The target is an HMA domain-containing protein from Campylobacterales, possibly a single domain of it: MIEAHDLERLSRYFTPIHHVPGRIRLRVDPAIQKESTETSLLDVESFIDKIPGIKSLKINKLVASLTIEYDKAIFPFSLWEDLLGRKNLEEVAARIDTLTKEIRARG

The starting binder is a nanobody, numbered sequentially along its chain: QVQLVESGGGLVQPGRSLRLSCAASGYDISGASVAWYRQAPGKQRELVASIGALGSTEYADSVKGRFTISRDNGKNTVYLQMNSLKPEDTAVYYCNVPRIGYWGQGTQVTVSS

Computed backbone of the complex, before any changes:
Amino acid sequence: MIEAHDLERLSRYFTPIHHVPGRIRLRVDPAIQKESTETSLLDVESFIDKIPGIKSLKINKLVASLTIEYDKAIFPFSLWEDLLGRKNLEEVAARIDTLTKEIRARG
Amino acid sequence: QVQLVESGGGLVQPGRSLRLSCAASGYDISGASVAWYRQAPGKQRELVASIGALGSTEYADSVKGRFTISRDNGKNTVYLQMNSLKPEDTAVYYCNVPRIGYWGQGTQVTVSS
């Protein structure tokens, strides 16, 4: 289970550069590398792993960016916008929990 | 259809090495955490090693310094290099991608004189 305050804290490491339905590019805050890296890095990695519908995630370490292609039928554009804009995070968290349970039930 | 296929297991003498592969098809695992688990007969499945989306690695204490997890995103594959193998490493080894909840079928590793 993920909570809205976790989404608020962890989403702050990511800034949208460009977002169209099905594809988003994010800048990653370099502070993720400078803190207690294993704890902070593990928290951010766990956050990324909980977002349903990610089809691919490509990392460009030189410019600290991520490019994500996603299934907009699973995790639509508006949920991405709410997540990264830190809006309606209780609803975003509830939707993530619901979708994660559906994925787990398949396996 | 998503599939994870483990390979590289076998029967080896103590002190030898094996490299396990987990090849994914139907899903791009390059930005996903991947974990290796093992299960010996009569025991619970235990975490052996994991590699995170951003490159962090974790290892069970029993394998630290002997096993190395790595990935080749160009081949959509994760590896477990197992050096200095011991009889207690005998188990079925499974790979898992937590984001999508998929497990491989497993590959048997047997370390015996």

The site consists of a target helix, which presents Leu41, Leu42, Glu45, Ile48 and Asp49, and a largely extended stretch from Ile54 to Ile59. The binder's CDR1 runs along this stretch, CDR2 meets the helix, and CDR3 reaches Asp49. Nothing here is measured: structures and effects on binding are all computational predictions. Each trial is compared with the baseline, the best design up to that point.

Should Ala32Ile, Leu54Val and Arg99Lys be adopted together, the target is predicted to be held far more weakly. In the baseline, binder Ala32 grazes target Asp49, Arg99 forms a salt bridge with it, and Leu54 lies against the target's Leu41, Glu45, Ile48 and Ile59. The variant has no reliable pose. Valine's shorter reach may matter, but this trial cannot apportion blame.

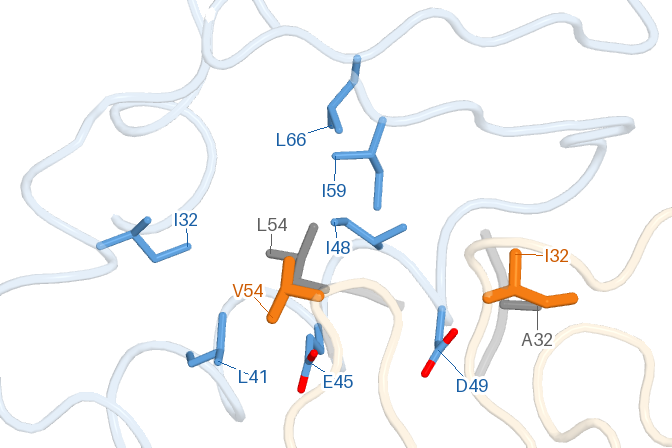
Leu54Val and Ala32Ile overlaid on the baseline pose near target Glu45, Ile48 and Asp49, with old side chains gray, new ones orange and target residues blue. The close-ups each come from a single predicted structure, whose polar contacts are dashed; the text follows the consensus of the predictions, so the two can differ.

According to the prediction, the Gly101Glu variant binds worse than the baseline. The CDR3 glycine only brushes target Ile103 and Gly107, whereas glutamate forms a salt bridge with target Arg104. The contacts do not explain the loss; the loop may need glycine's conformational freedom.

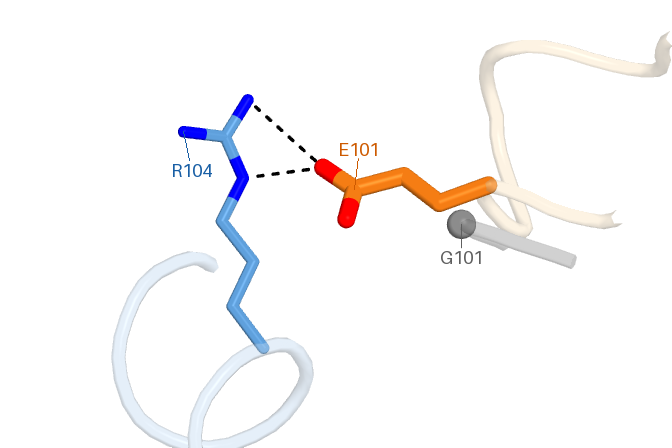
Gly101Glu with target Arg104.

The complex bearing Tyr27Gly, Ser33Asp and Gly52Ser is likely far looser, and its geometry is uncertain. Binder Tyr27 had hydrogen-bonded to the backbone of target Ile54, Ser33 had bonded to Asp49, and Gly52 lay just within reach of Glu45. Removing the ring could be costly, as could setting one carboxylate beside another.

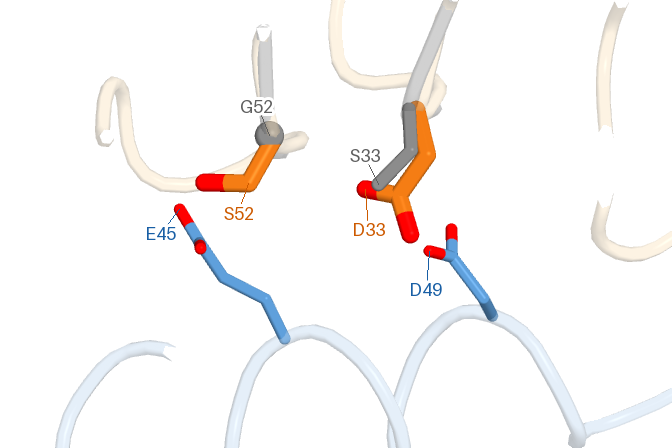
Ser33Asp and Gly52Ser overlaid on the baseline pose, with target Glu45 and Asp49.

Judged against the baseline, the predicted hold of the Ser33Ala, Gly55Asp and Ser56Gly variant is much looser. No dependable pose emerges. These substitutions remove the hydroxyls that bond to target Asp49 and Glu45, and add a negative charge where the binder's backbone also binds Glu45. Any of these changes could disfavor an acidic helix.

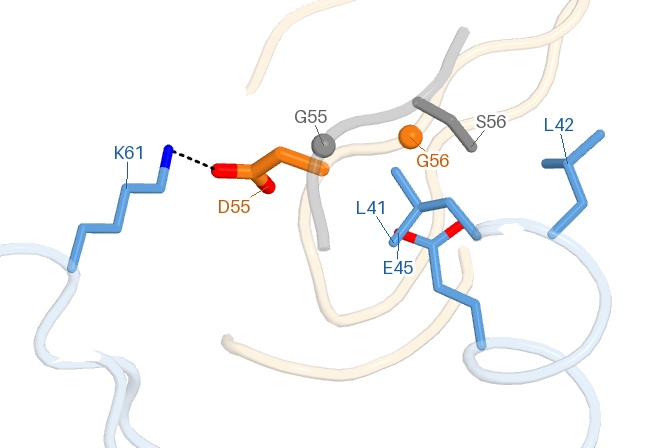
Ser56Gly and Gly55Asp with target Leu41, Leu42, Glu45 and Lys61.

Combining Ser33Thr, Arg99Tyr and Gly101Tyr has a strongly unfavorable computed effect on binding, and leaves the binder's placement unresolved. Threonine keeps the hydroxyl that faced target Asp49, but tyrosine cannot reproduce arginine's salt bridge to that residue. A second ring replaces a glycine and may crowd CDR3.

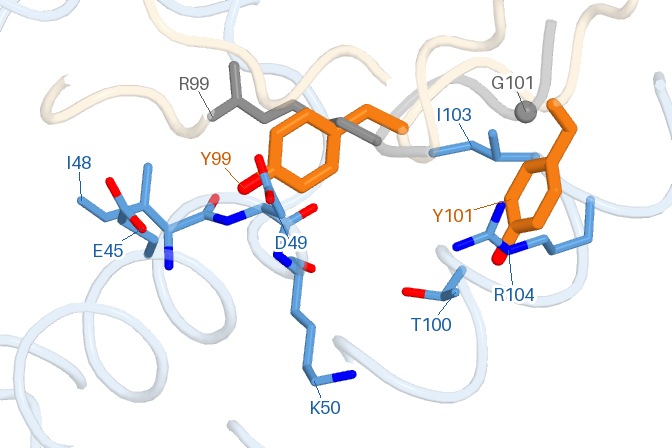
Arg99Tyr and Gly101Tyr overlaid on the baseline pose near target Asp49, Lys50, Ile103 and Arg104.

If we introduce Leu54Phe, the prediction is tighter binding. The phenylalanine in CDR2 retains leucine's packing partners and its backbone hydrogen bond to target Glu45, while also reaching the target's Ile32 and Leu66. The larger ring appears to fill a hydrophobic hollow between helix and strand more completely. This variant becomes the baseline.

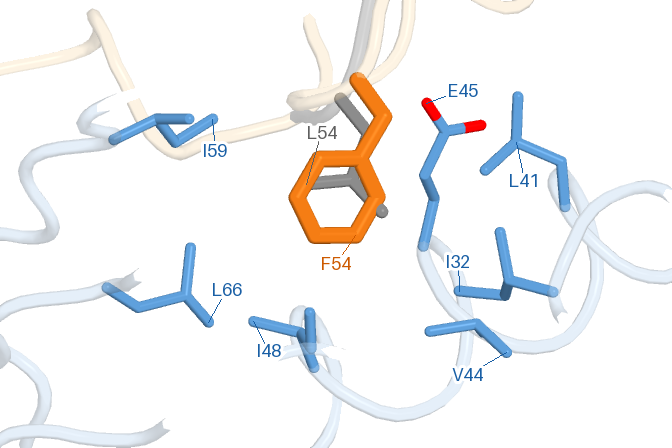
Leu54Phe among target Ile32, Leu41, Ile48, Ile59 and Leu66.

Should Phe54Val be adopted, the modelled grip on the target becomes far weaker. The ring's broad packing gives way to a complex that cannot be placed with confidence. Valine is hydrophobic too, but short and branched close to the backbone, so it probably leaves the hollow unfilled. This alone could account for the first trial's result.

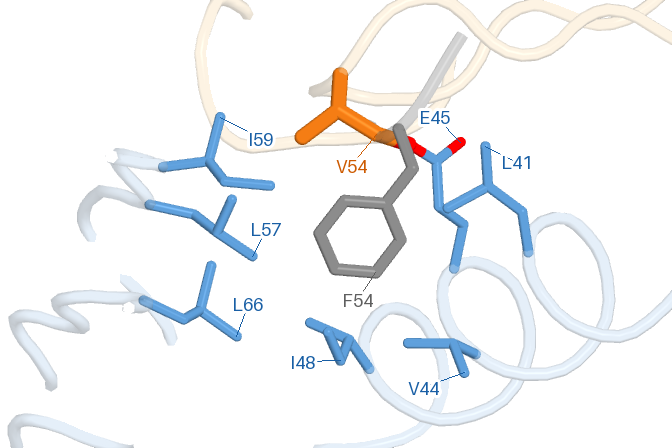
Phe54Val among target Leu41, Val44, Ile48, Leu57, Ile59 and Leu66.

According to the prediction, the Asp28Thr variant binds less well than the baseline. The CDR1 aspartate forms a salt bridge with target Lys58; threonine merely skims Lys55 and Ser56. Binder Tyr27 also stops packing against target Ile54, although binder Ser30 and Arg99 gain hydrogen bonds to the target backbone. In this pose, the charge pair seems worth more than those gains.

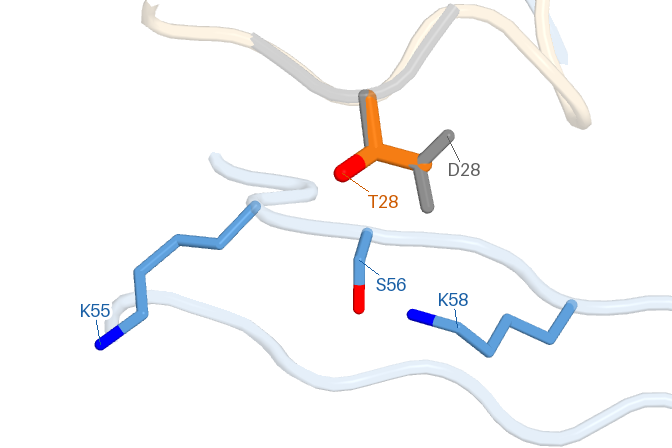
Asp28Thr with target Lys55, Ser56 and Lys58.

The complex carrying Tyr27Leu, Ser30Ala and Gly55Ala is likely much looser than the baseline, with no settled arrangement. Leucine cannot supply tyrosine's hydrogen bond to target Ile54. Binder Ser30 had only slight contact with target Leu57 and Lys58, while a methyl group at binder position 55 may disturb the turn that binds Glu45.

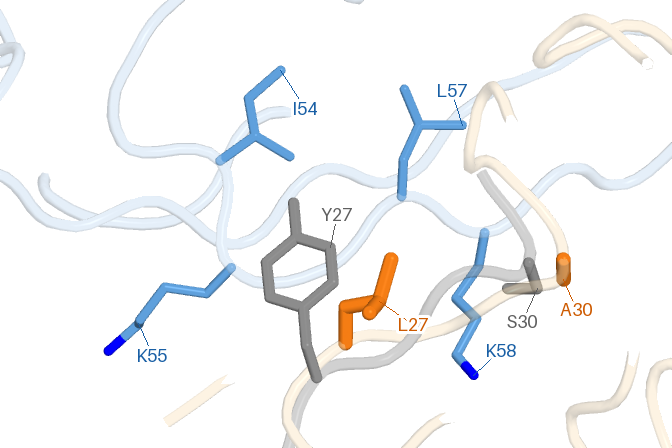
Tyr27Leu and Ser30Ala overlaid on the baseline pose, with target Ile54, Lys55, Leu57 and Lys58.

Judged against the baseline, the Gly31Trp, Gly55Ser and Ile100Val variant has a far looser computed hold. Binder Gly31 and Ile100 had made glancing contact with target Leu57 and Ile103, respectively, and Gly55 had bonded to Glu45. With no credible pose the cause stays open, though tryptophan may not fit so near the target strand.

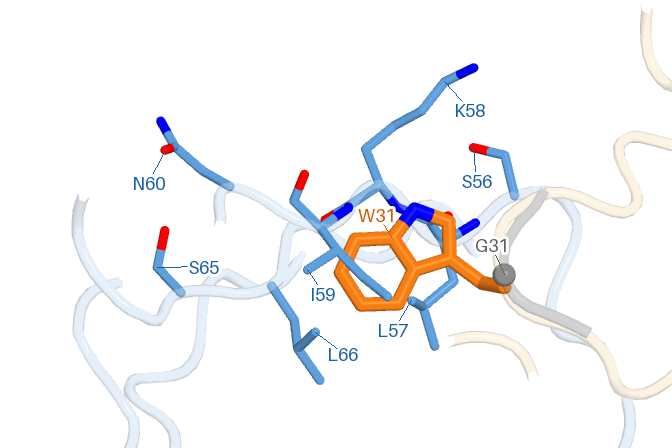
Gly31Trp overlaid on the baseline pose beside target Ser56, Leu57, Lys58 and Ile59.

The predicted effect of Ala53Leu on binding is strongly unfavorable. The CDR2 alanine scarcely meets target Glu45 and Ile59, whereas leucine packs against Glu45, Ile48 and Leu57. Elsewhere, binder Tyr27 loses its packing on target Ile54. These contacts hardly explain so large a decline; perhaps extra bulk beside binder Phe54 strains the fit.

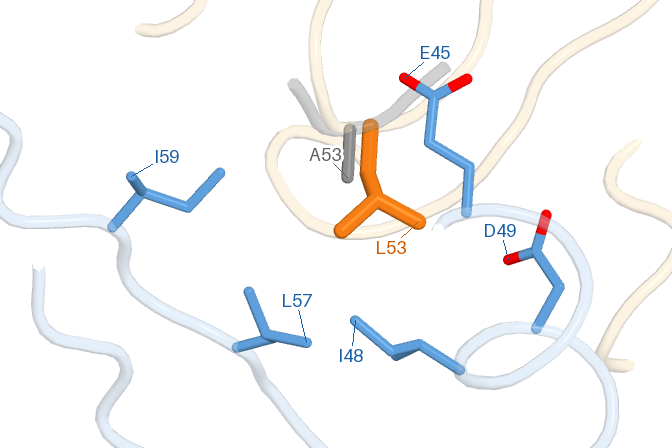
Ala53Leu with target Glu45, Ile48, Asp49, Leu57 and Ile59.

If we introduce Ser30Leu, we expect much looser binding. The serine makes only light contact with target Leu57 and Lys58, yet its replacement leaves no trustworthy pose. A small polar side chain may suit the edge of this strand, where backbone groups need hydrogen-bonding partners.

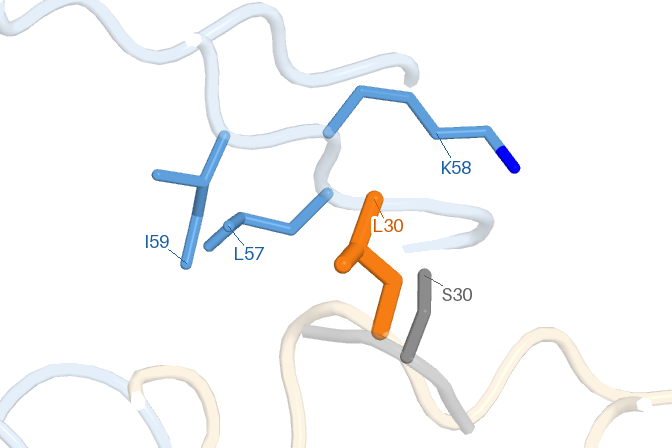
Ser30Leu overlaid on the baseline pose, with target Leu57, Lys58 and Ile59.

Should Tyr27Leu, Gly31Glu and Phe54His be adopted, the target is predicted to be held much more weakly. The model finds no convincing pose. Binder Tyr27 loses its hydroxyl, a charge appears beside target Leu57, and a smaller, polar ring replaces the one in the hydrophobic hollow. Each is a plausible liability.

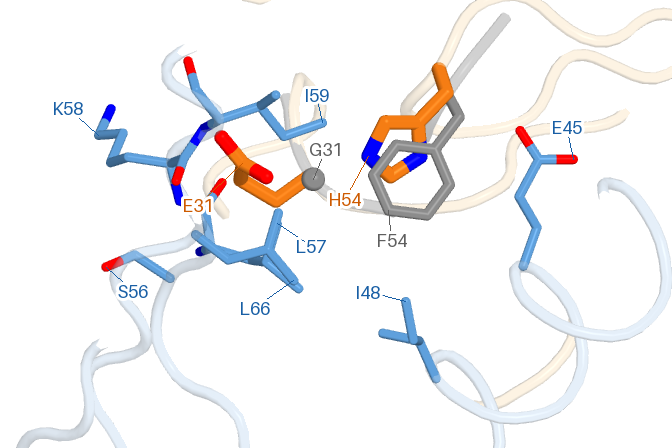
Phe54His and Gly31Glu overlaid on the baseline pose near target Ile48, Leu57, Ile59 and Leu66.

According to the prediction, the Ser56Thr, Ile100Tyr and Tyr102Trp variant binds better than the baseline. Binder Thr56 preserves the hydrogen bonds to target Glu45 and packs against Leu42 instead of Leu41. In CDR3, where isoleucine only grazed target Ile103, Tyr100 rests on the target's Thr100, Ile103 and Arg104. Binder Trp102, replacing a residue with no persistent contact, lies against target Ile103 and Gly107 and hydrogen-bonds to the backbone of Arg104.

The pose also shifts. Binder Val2 engages target Arg106, and binder Tyr27 leaves target Ile54 and Lys55 to bond with the backbone of Gly53. Broader coverage of the target's C-terminal helix probably helps, although no substitution can be credited individually. All three pass into the baseline.

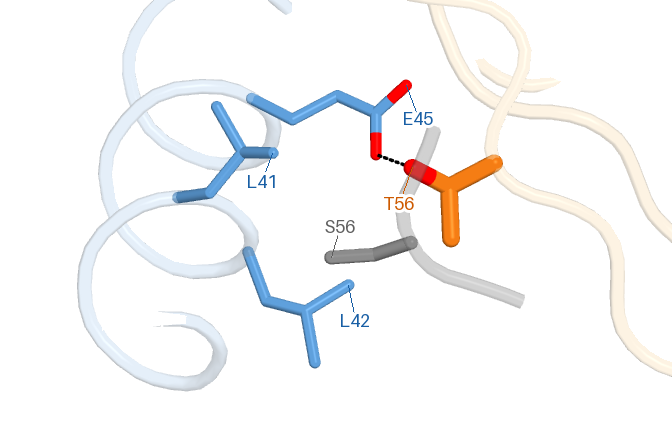
Ser56Thr with target Leu41, Leu42 and Glu45.

The complex bearing Arg99Asn is likely far looser than this baseline. The binder's arginine now lies along target Asp49 and Lys50 and hydrogen-bonds to target Thr100 and, through its backbone, Arg104. Asparagine yields no reliable pose, perhaps because it is too short to span the two helices. Length cannot be assumed sufficient, since the earlier lysine and tyrosine combinations also fared poorly.

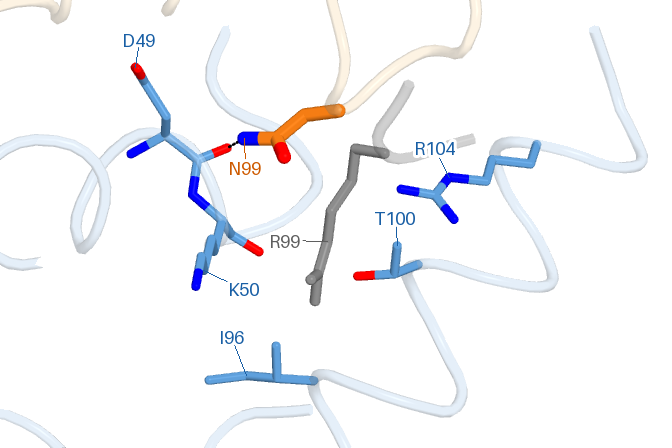
Arg99Asn with target Asp49, Lys50, Ile96, Thr100 and Arg104.

Judged against the present baseline, the Asp28Thr variant's predicted hold is firmer, and the substitution is kept. Both aspartate and threonine pack against target Lys55, so the contacts do not explain the gain. They do suggest why the earlier penalty has gone: in the shifted pose, aspartate has no salt bridge with target Lys58 to lose.

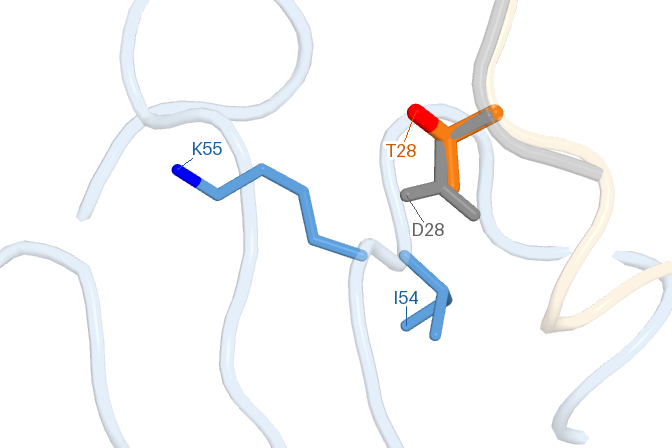
Asp28Thr with target Ile54 and Lys55.

Together, Tyr27Ile, Ser30Val and Tyr100Gln have a strongly unfavorable predicted effect on binding, with no well-defined pose. The first two remove hydroxyls from binder residues that bond to the backbone of target Gly53 and Lys55. The third removes a ring from the C-terminal helix. Their separate costs are unknown.

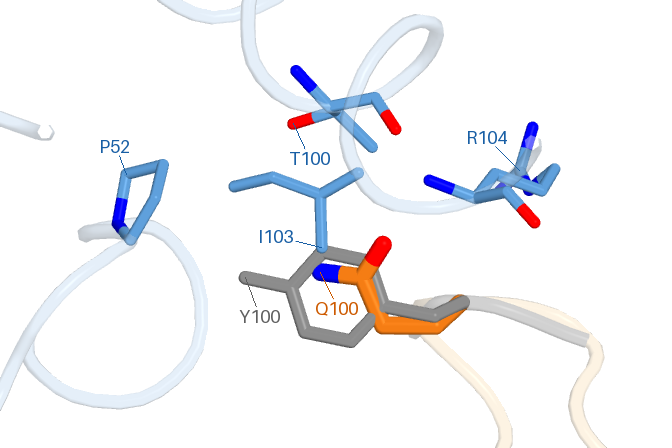
Tyr100Gln overlaid on the baseline pose, with target Pro52, Thr100, Ile103 and Arg104.

The best design overall carries Asp28Thr, Leu54Phe, Ser56Thr, Ile100Tyr and Tyr102Trp. It is predicted to bind far better than the starting nanobody, through a confidently modelled interface: QVQLVESGGGLVQPGRSLRLSCAASGYTISGASVAWYRQAPGKQRELVASIGAFGTTEYADSVKGRFTISRDNGKNTVYLQMNSLKPEDTAVYYCNVPRYGWWGQGTQVTVSS

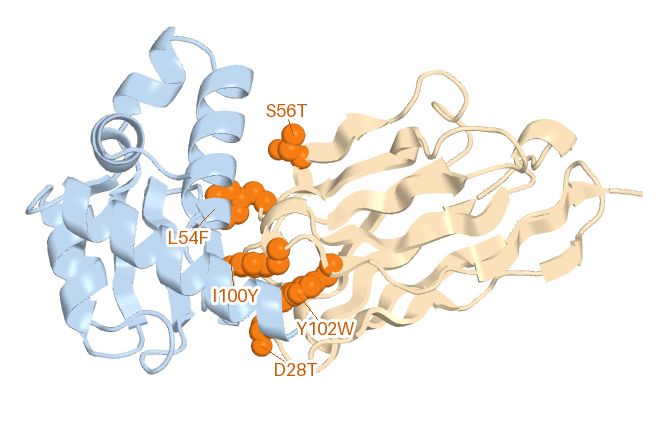
The whole complex, with the target pale blue, the binder pale orange and the side chains that differ from the start as orange spheres.

For this target, the predictions favor a large hydrophobic ring at binder position 54, set among the target's Leu41, Val44, Ile48, Leu57, Ile59 and Leu66. Beside it, target Glu45 and Asp49 are served by hydrogen bonds from binder Gly55, Thr56 and Ser33. A long arginine at binder position 99 links the two helices, and aromatic residues at 100 and 102, supported only as part of a combination, cover the surface around target Ile103 and Arg104. In CDR1, the favored design keeps Tyr27 and a small polar Ser30 against the target backbone. The choice at binder position 28 depends on the pose: aspartate where it reaches target Lys58, threonine after the shift.

The predictions disfavor shortening binder residues 54 or 99, placing leucine at 30 or 53, and placing glutamate at 101. Every variant that replaced a binder glycine did worse, though mostly alongside other substitutions. An added contact, even a salt bridge, does not by itself make the predicted complex tighter.